The target is a bacterial CRM domain-containing protein: MLNSKQRAYLMSLGSEEAPVLQIGKGGVTPETVVSAEEVFNRRELFKGSILKTCPDLPEVAADKLAARTHAELVKVIGRKFILHRPFKDEPKIVLPK

The starting design is a minibinder of 83 residues: SEEERIIEEIIKIAEILMIYFFLFGDDDEDDEEEKIRRGRRLGGNMSAEEFRRNIPFFRRVLRLFLELLETGDLRLFLRKLAQ

The predicted pose of the binder on its target:
Amino acid sequence: MLNSKQRAYLMSLGSEEAPVLQIGKGGVTPETVVSAEEVFNRRELFKGSILKTCPDLPEVAADKLAARTHAELVKVIGRKFILHRPFKDEPKIVLPK
Amino acid sequence: SEEERIIEEIIKIAEILMIYFFLFGDDDEDDEEEKIRRGRRLGGNMSAEEFRRNIPFFRRVLRLFLELLETGDLRLFLRKLAQ
């Protein structure tokens, strides 16, 4: 469970980044999950966006993707979200205490 | 402690700034008026134009904020912010 400092830290790391994954007209599909897993192979944190064509509310779509990739939903604001999933063996992002 | 309280207040302010980056930091076709209402509901008083005009400064503030969270060094943060 993230405390407020840790959540703010992850938000700061992700807030200026461009979205690298978009959830569109089909919502969170198996293809969406595969795309997110490929990103998580390279990074522990990424920003995504939920297109207006997405049938789910942004919070719902972000929660679905987080659950299906076993990631932590850091924040949803408007149609943007940040997911975090540390590498299993050698976490690169070290959360402040 | 007093420093911990001050850092928590800085976190709250930084979160508002991060909301501005989420809403106005890229060109995503959303309605500008709706973005402005969301920013105000989340505690922001700054216009989208004012935010965009000052993006380089706000990026610097966020980078200093990251350093504050990593080090816990409030005096360093304030000194660098004043530069």

The site has two main parts. A helical stretch of the target, from Lys5 to Ser15 with Glu16 just beyond it, meets the binder's first and third helices. Beside it, the target's strands offer hydrophobic Ile77 and Ile82 to the first helix, while the target's Lys52 and Lys80 meet an acidic loop of the binder. All structures and outcomes here are computed predictions, not measurements.

Each design is a mutation of the template, the best design so far, and is compared with it.

In the first helix, binder Phe21 rests against the target's Glu16. Does p.Phe21His improve or worsen predicted binding?

Prediction: It worsens it, and the starting design remains the template. No reliable bound arrangement emerges, so there are no new contacts to interpret. Histidine keeps a flat ring but is smaller and more polar, which suggests that a ring alone is not enough here.

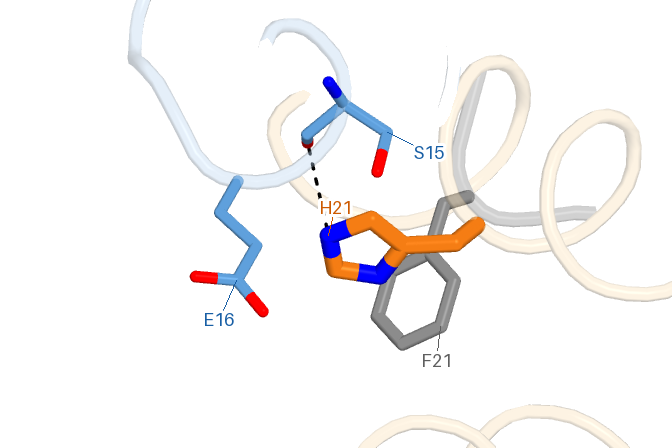
The p.Phe21His mutation, with the old side chain in gray, the new one in orange and the target's Ser15 and Glu16 in blue. Only one of the repeated predictions is pictured each time, with dashes for its possible hydrogen bonds; the description keeps to bonds found in a majority of the models.

Binder Met18, also in the first helix, lies against the target's Met11, Ser12 and Ser15. What is the verdict on p.Met18Asp?

Prediction: Detrimental. The binder can no longer be placed on the target with confidence. Aspartate is short and charged, so it probably gives up methionine's reach while bringing a group that prefers water into a packed surface.

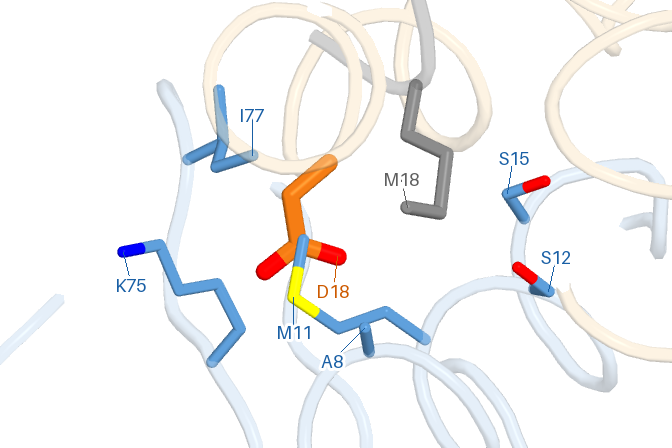
The p.Met18Asp variant laid onto the template's pose, with target Ala8, Met11, Ser12, Ser15, Lys75 and Ile77.

From the third helix, binder Leu69 touches the target's Lys5, Ala8 and Tyr9. Is any binding benefit expected from p.Leu69Pro?

Prediction: None; it is a liability. The modelled complex is too uncertain to read. Proline lacks the backbone hydrogen that helps hold a helix together, so local distortion may add to the loss of leucine's packing.

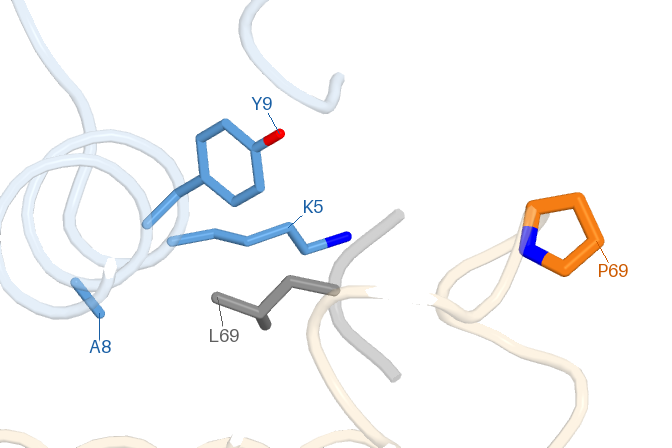
The p.Leu69Pro variant overlaid on the template's pose, beside target Lys5, Ala8 and Tyr9.

The mutation p.Met18Lys puts another long, flexible side chain where the binder's methionine meets target Met11, Ser12 and Ser15. Does it improve recognition of the target?

Prediction: No, modelled recognition worsens, and no dependable pose results. Lysine has the reach that aspartate lacks, but ends in a positive charge. With both charges faring poorly, the likely preference is for an uncharged, hydrophobic side chain.

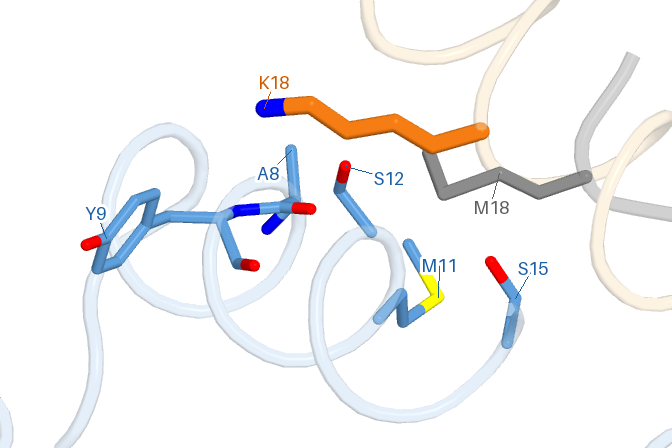
A close view of p.Met18Lys with the target's Ala8, Tyr9, Met11, Ser12 and Ser15.

Consider p.Phe21Lys, which swaps the binder ring lying against target Glu16 for a positively charged chain. Does it raise, lower or preserve computed binding?

Prediction: It lowers it, leaving the binder's placement unresolved. Lysine could in principle pair with the glutamate, but like histidine it falls short of phenylalanine. Both results suggest that this position benefits from a large nonpolar surface.

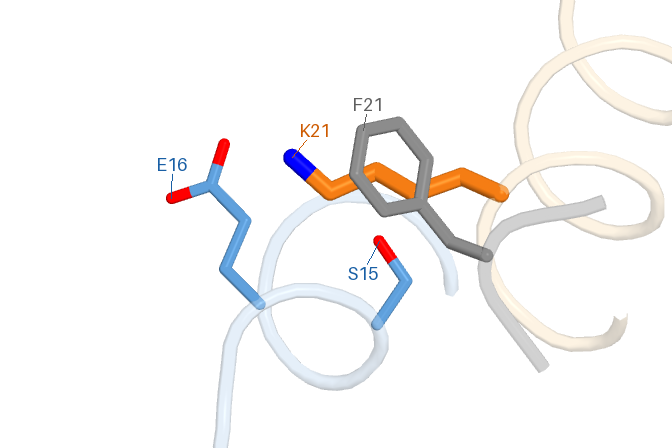
The p.Phe21Lys mutation next to target Ser15 and Glu16.

With p.Leu69Phe, an aromatic ring replaces the binder leucine that sits on target Lys5, Ala8 and Tyr9. Is that positive, negative or null for expected affinity?

Prediction: Negative, most likely. The model offers no trustworthy complex. Both residues are hydrophobic, so shape is the more plausible explanation. A broad, rigid ring may not fit where a branched leucine does.

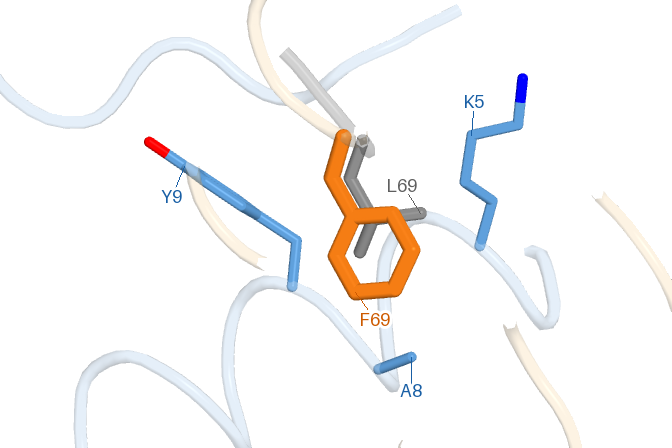
The p.Leu69Phe mutation with target Lys5, Ala8 and Tyr9.

Binder Ile11, in the first helix, leans on the target's Lys5. Does p.Ile11Asn improve or worsen predicted binding?

Prediction: It worsens it, and where the binder sits becomes uncertain. Lysine has a hydrocarbon stem beneath its charged tip, against which isoleucine can pack. Asparagine's polar amide is probably a poorer partner for that stem, and it is also less at home in a helix.

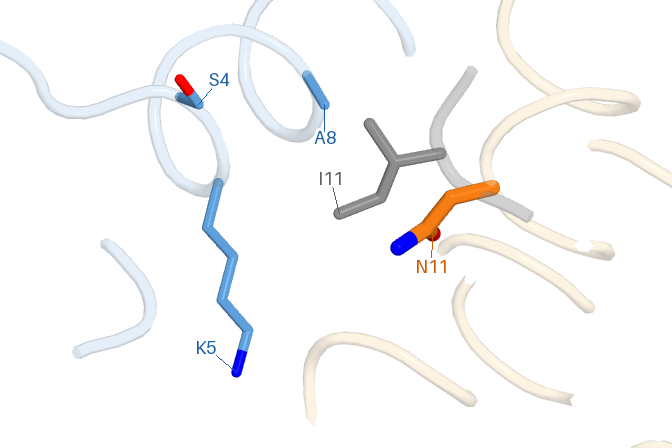
A close view of p.Ile11Asn with target Ser4, Lys5 and Ala8.

In the third helix, binder Leu66 nestles against the target's Tyr9, Ser12 and Leu13. What is the verdict on p.Leu66Phe?

Prediction: Detrimental. There is no convincing bound structure to inspect. One possibility is that the wide, stiff ring cannot settle against this face of the target helix as a narrower side chain can.

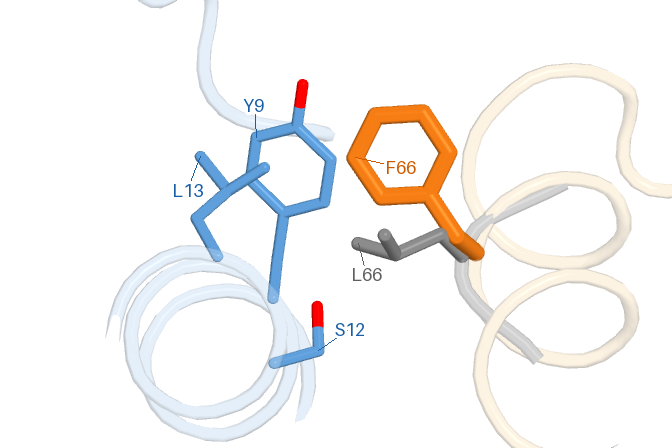
The p.Leu66Phe mutation beside target Tyr9, Ser12 and Leu13.

The mutation p.Leu69Ala trims the binder side chain that meets target Lys5, Ala8 and Tyr9 to a methyl group. Is any binding benefit expected?

Prediction: None; it is a liability, and the modelled pose is unreliable. Alanine suits helices well, so lost packing is the likelier cause. Taken with proline and phenylalanine, this points to a position that needs something close to leucine's size and shape.

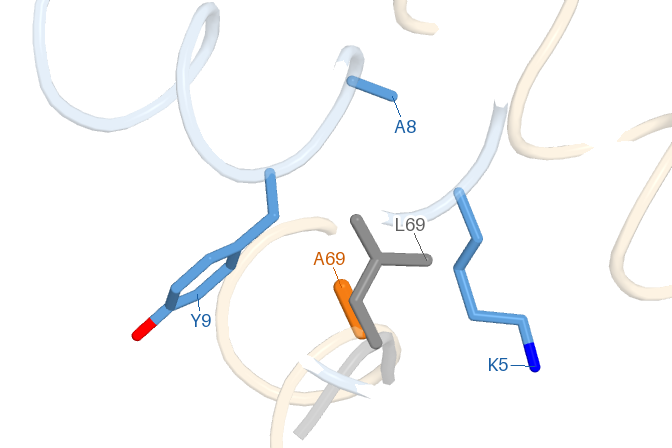
The p.Leu69Ala mutation with the target's Lys5, Ala8 and Tyr9.

Binder Leu62, in the third helix, only grazes the target's Ser15 and Glu16. Does p.Leu62Ala improve recognition of the target?

Prediction: No, computed recognition worsens, and the starting design is still the template. The binder finds no well-defined position on the target. Such light contacts do not readily explain the loss; the leucine may help support the binder's own fold or its neighbors at the interface.

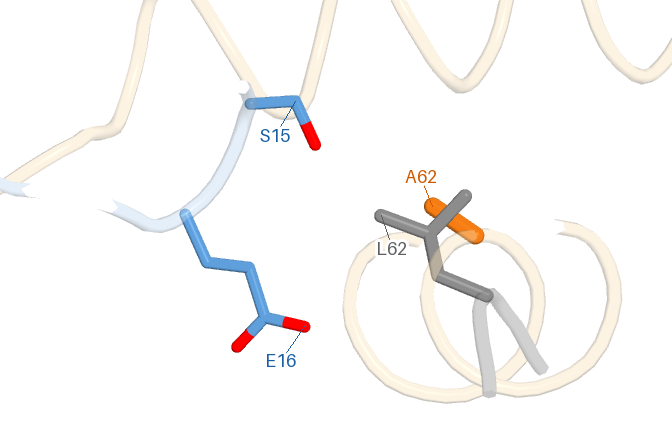
The p.Leu62Ala variant laid onto the template's pose, with target Ser15 and Glu16.

Consider p.Leu66Arg, which puts a long, positively charged side chain where the binder's leucine touches target Tyr9, Ser12 and Leu13. Does it raise, lower or preserve predicted binding?

Prediction: It raises it by a large margin, and this design becomes the template. Arg66 keeps the packing against all of those residues, hydrogen bonds to both the side chain and the backbone of target Ser12, and forms a salt bridge with target Glu16. Nearby, binder Leu69 trades its contact with target Ala8 for one with Pro96. Arginine's flexible stem probably fits where a phenylalanine ring does not. Its polar contacts may help too, though this one mutation cannot separate their effect from that of the altered packing.

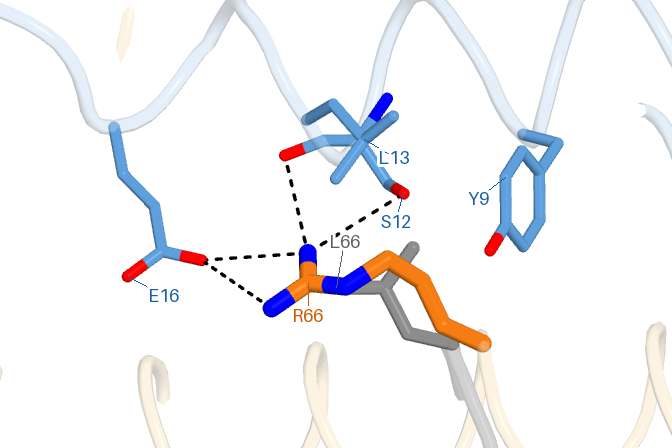
The p.Leu66Arg mutation with target Tyr9, Ser12, Leu13 and Glu16.

In the new template, Phe22 of the binder's first helix contacts the target's Ser15, Ile77, Lys80 and Ile82. Is p.Phe22Met positive, negative or null for expected affinity?

Prediction: Positive, most likely, and Met22 joins Arg66 in the template. Methionine retains the ring's partners and also reaches target Phe81, while binder Arg59 gains a hydrogen bond to the backbone of target Glu16. A flexible hydrophobic chain plausibly follows the surface between the target's helix and strands more closely than a rigid ring.

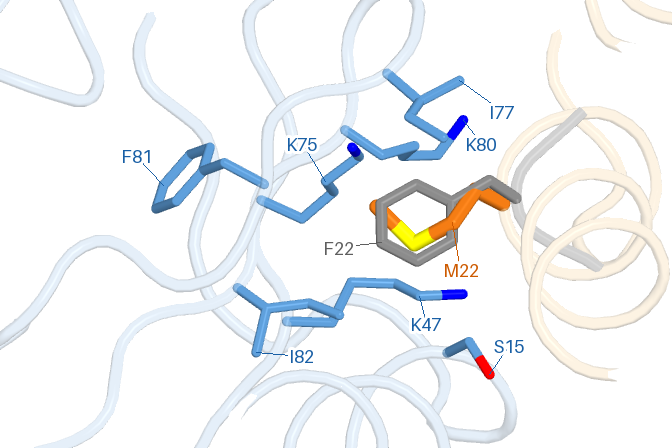
The p.Phe22Met mutation among target Ser15, Lys47, Lys75, Ile77, Lys80, Phe81 and Ile82.

Binder Glu15, in the first helix, makes only glancing contact with the target's Ala8 and Met11. What is the verdict on p.Glu15Asn?

Prediction: Neutral, so the template keeps its glutamate. The asparagine just brushes target Ala8, and binder Met18 picks up a contact with that same alanine. This position seems to lie at the edge of the interface, where losing a negative charge matters little.

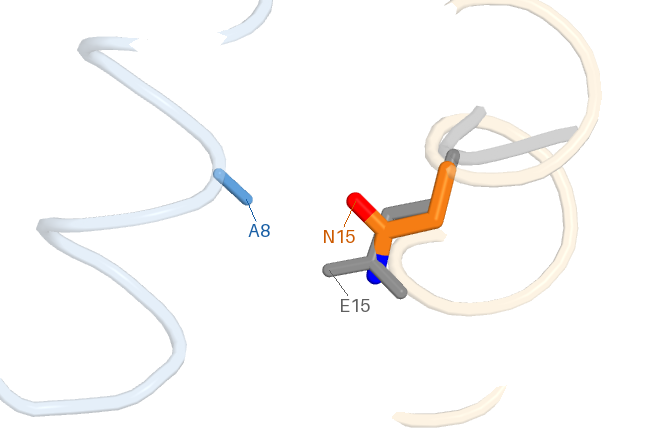
A close view of p.Glu15Asn and the target's Ala8.

Binder Gly39 sits in the second helix and has no consistent contact with the target. Is any binding benefit expected from p.Gly39Ala?

Prediction: Yes, a predicted benefit, and Ala39 is carried forward with Met22 and Arg66. The alanine makes no lasting target contact either, so the interface does not explain the gain. Alanine favors a helix more than glycine does, and it may steady the binder's fold.

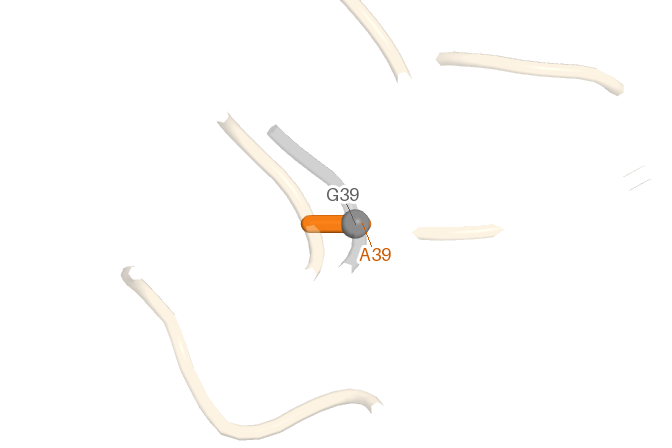
The p.Gly39Ala mutation, with no target residue near enough to be drawn.

Binder Arg66 lies against target Tyr9, Ser12 and Leu13, with hydrogen bonds to Ser12 and a salt bridge to Glu16. Does p.Arg66Ile improve or worsen predicted binding?

Prediction: Neither; it looks neutral, and arginine stays in the template. Isoleucine touches only target Ser12 and Leu13, but other contacts shift. Binder Arg63 now forms a salt bridge with target Glu16, binder Leu62 meets target Ser12, and the backbone of binder Met22 hydrogen bonds to target Lys80. Meanwhile, binder Arg59 loses its hydrogen bond to the target's Glu16 backbone, and binder Phe65 and Leu69 lose touch with target Ala8 and Pro96, respectively. The gains may offset the losses. In this template, at least, the polar contacts of Arg66 appear replaceable, so they may not be the whole reason for its advantage over leucine.

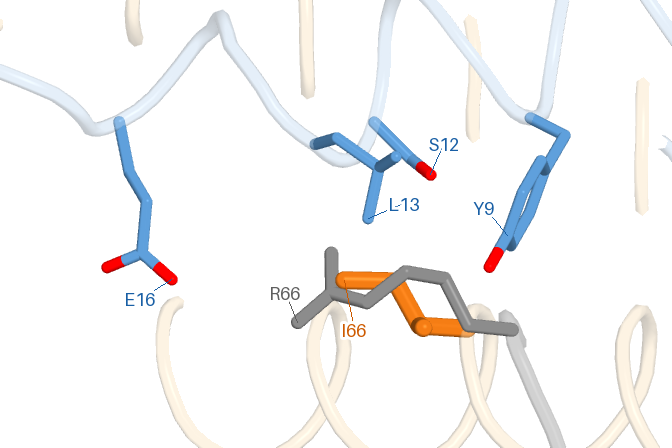
The p.Arg66Ile mutation beside target Tyr9, Ser12, Leu13 and Glu16.

In the binder's acidic loop, Glu29 rests against target Lys52 and shares hydrogen bonds with it that involve the backbone of each. Does p.Glu29Tyr improve recognition of the target?

Prediction: No; modelled recognition is about the same, and the template is unchanged. The tyrosine makes no persistent contact with the target. Binder Asp30 forms a salt bridge with target Lys52 and gives up its contact with target Arg79, which suggests that a neighboring acid can cover for the missing glutamate.

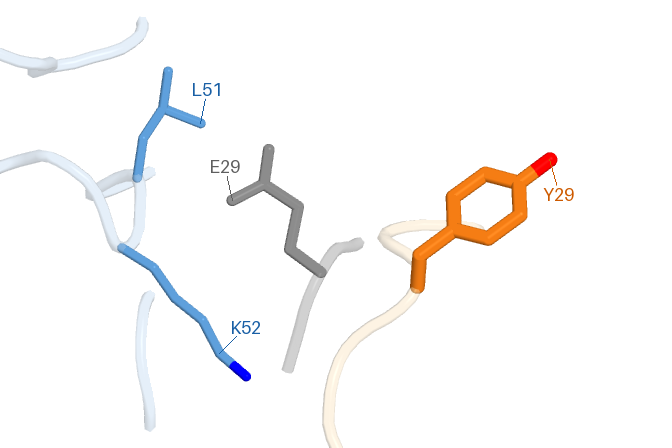
The p.Glu29Tyr mutation with the target's Leu51 and Lys52.

Consider p.Glu29Val, a small, branched replacement for the same binder glutamate that engages target Lys52. Does it raise, lower or preserve computed binding?

Prediction: It preserves it, and the template again keeps Glu29. Valine has no regular partner on the target. This time binder Asp31 makes the salt bridge with target Lys52, while binder Asp30 again leaves target Arg79. Two very different replacements give the same outcome, probably because the loop has other acidic residues to offer.

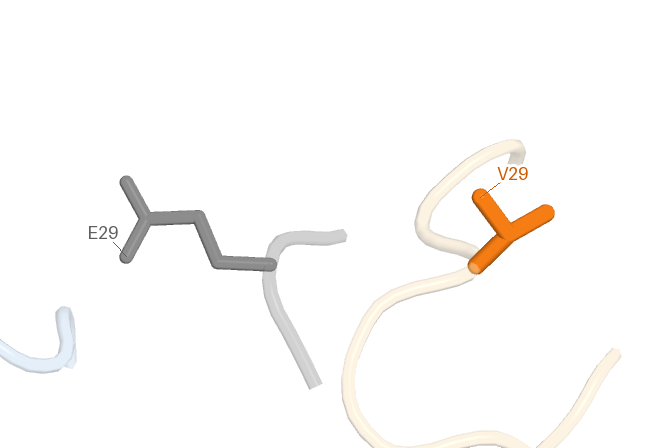
The p.Glu29Val mutation, with the template binder laid onto the new pose and no target residue close enough to be drawn.

The best design overall is p.Phe22Met + p.Gly39Ala + p.Leu66Arg. It is predicted to bind far better than the starting design, and its interface is modelled with confidence.

Its sequence is: SEEERIIEEIIKIAEILMIYFMLFGDDDEDDEEEKIRRARRLGGNMSAEEFRRNIPFFRRVLRLFRELLETGDLRLFLRKLAQ

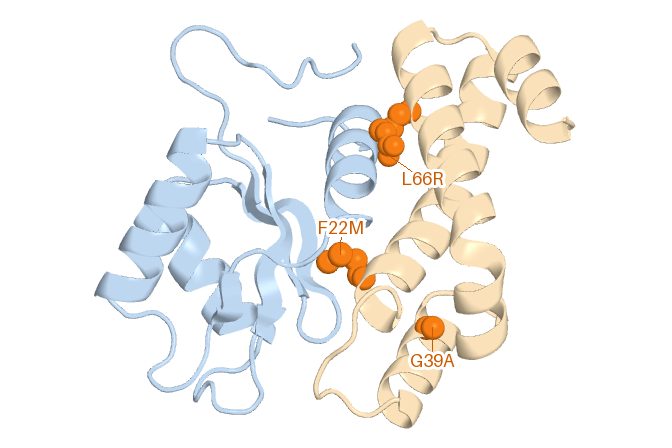
The whole final complex, with the target in pale blue, the binder in pale orange and the side chains of p.Phe22Met + p.Gly39Ala + p.Leu66Arg as orange spheres.

For this target, the predictions favor well-fitted hydrophobic side chains along the binder's first helix: Ile11 against target Lys5, Met18 against target Met11 and Ser12, and Phe21 against target Ser15 and Glu16. At binder position 22 they prefer flexible methionine to phenylalanine for the patch around target Ile77, Phe81 and Ile82.

On the third helix, they favor keeping leucine at positions 62 and 69. Position 66 does well with arginine, which packs along the target helix and reaches target Glu16, though isoleucine does about as well in the final template. Away from the interface, alanine is preferred to glycine at binder position 39. The binder's acidic loop complements the target's Lys47, Lys52 and Lys80, and its position 29 tolerates change when other acids are nearby, just as peripheral position 15 accepts asparagine.

The choices to avoid in the binder, as predicted in the starting design, are polar or charged replacements at positions 11, 18 and 21, phenylalanine at 66 or 69, proline at 69, and cutting Leu62 or Leu69 back to alanine.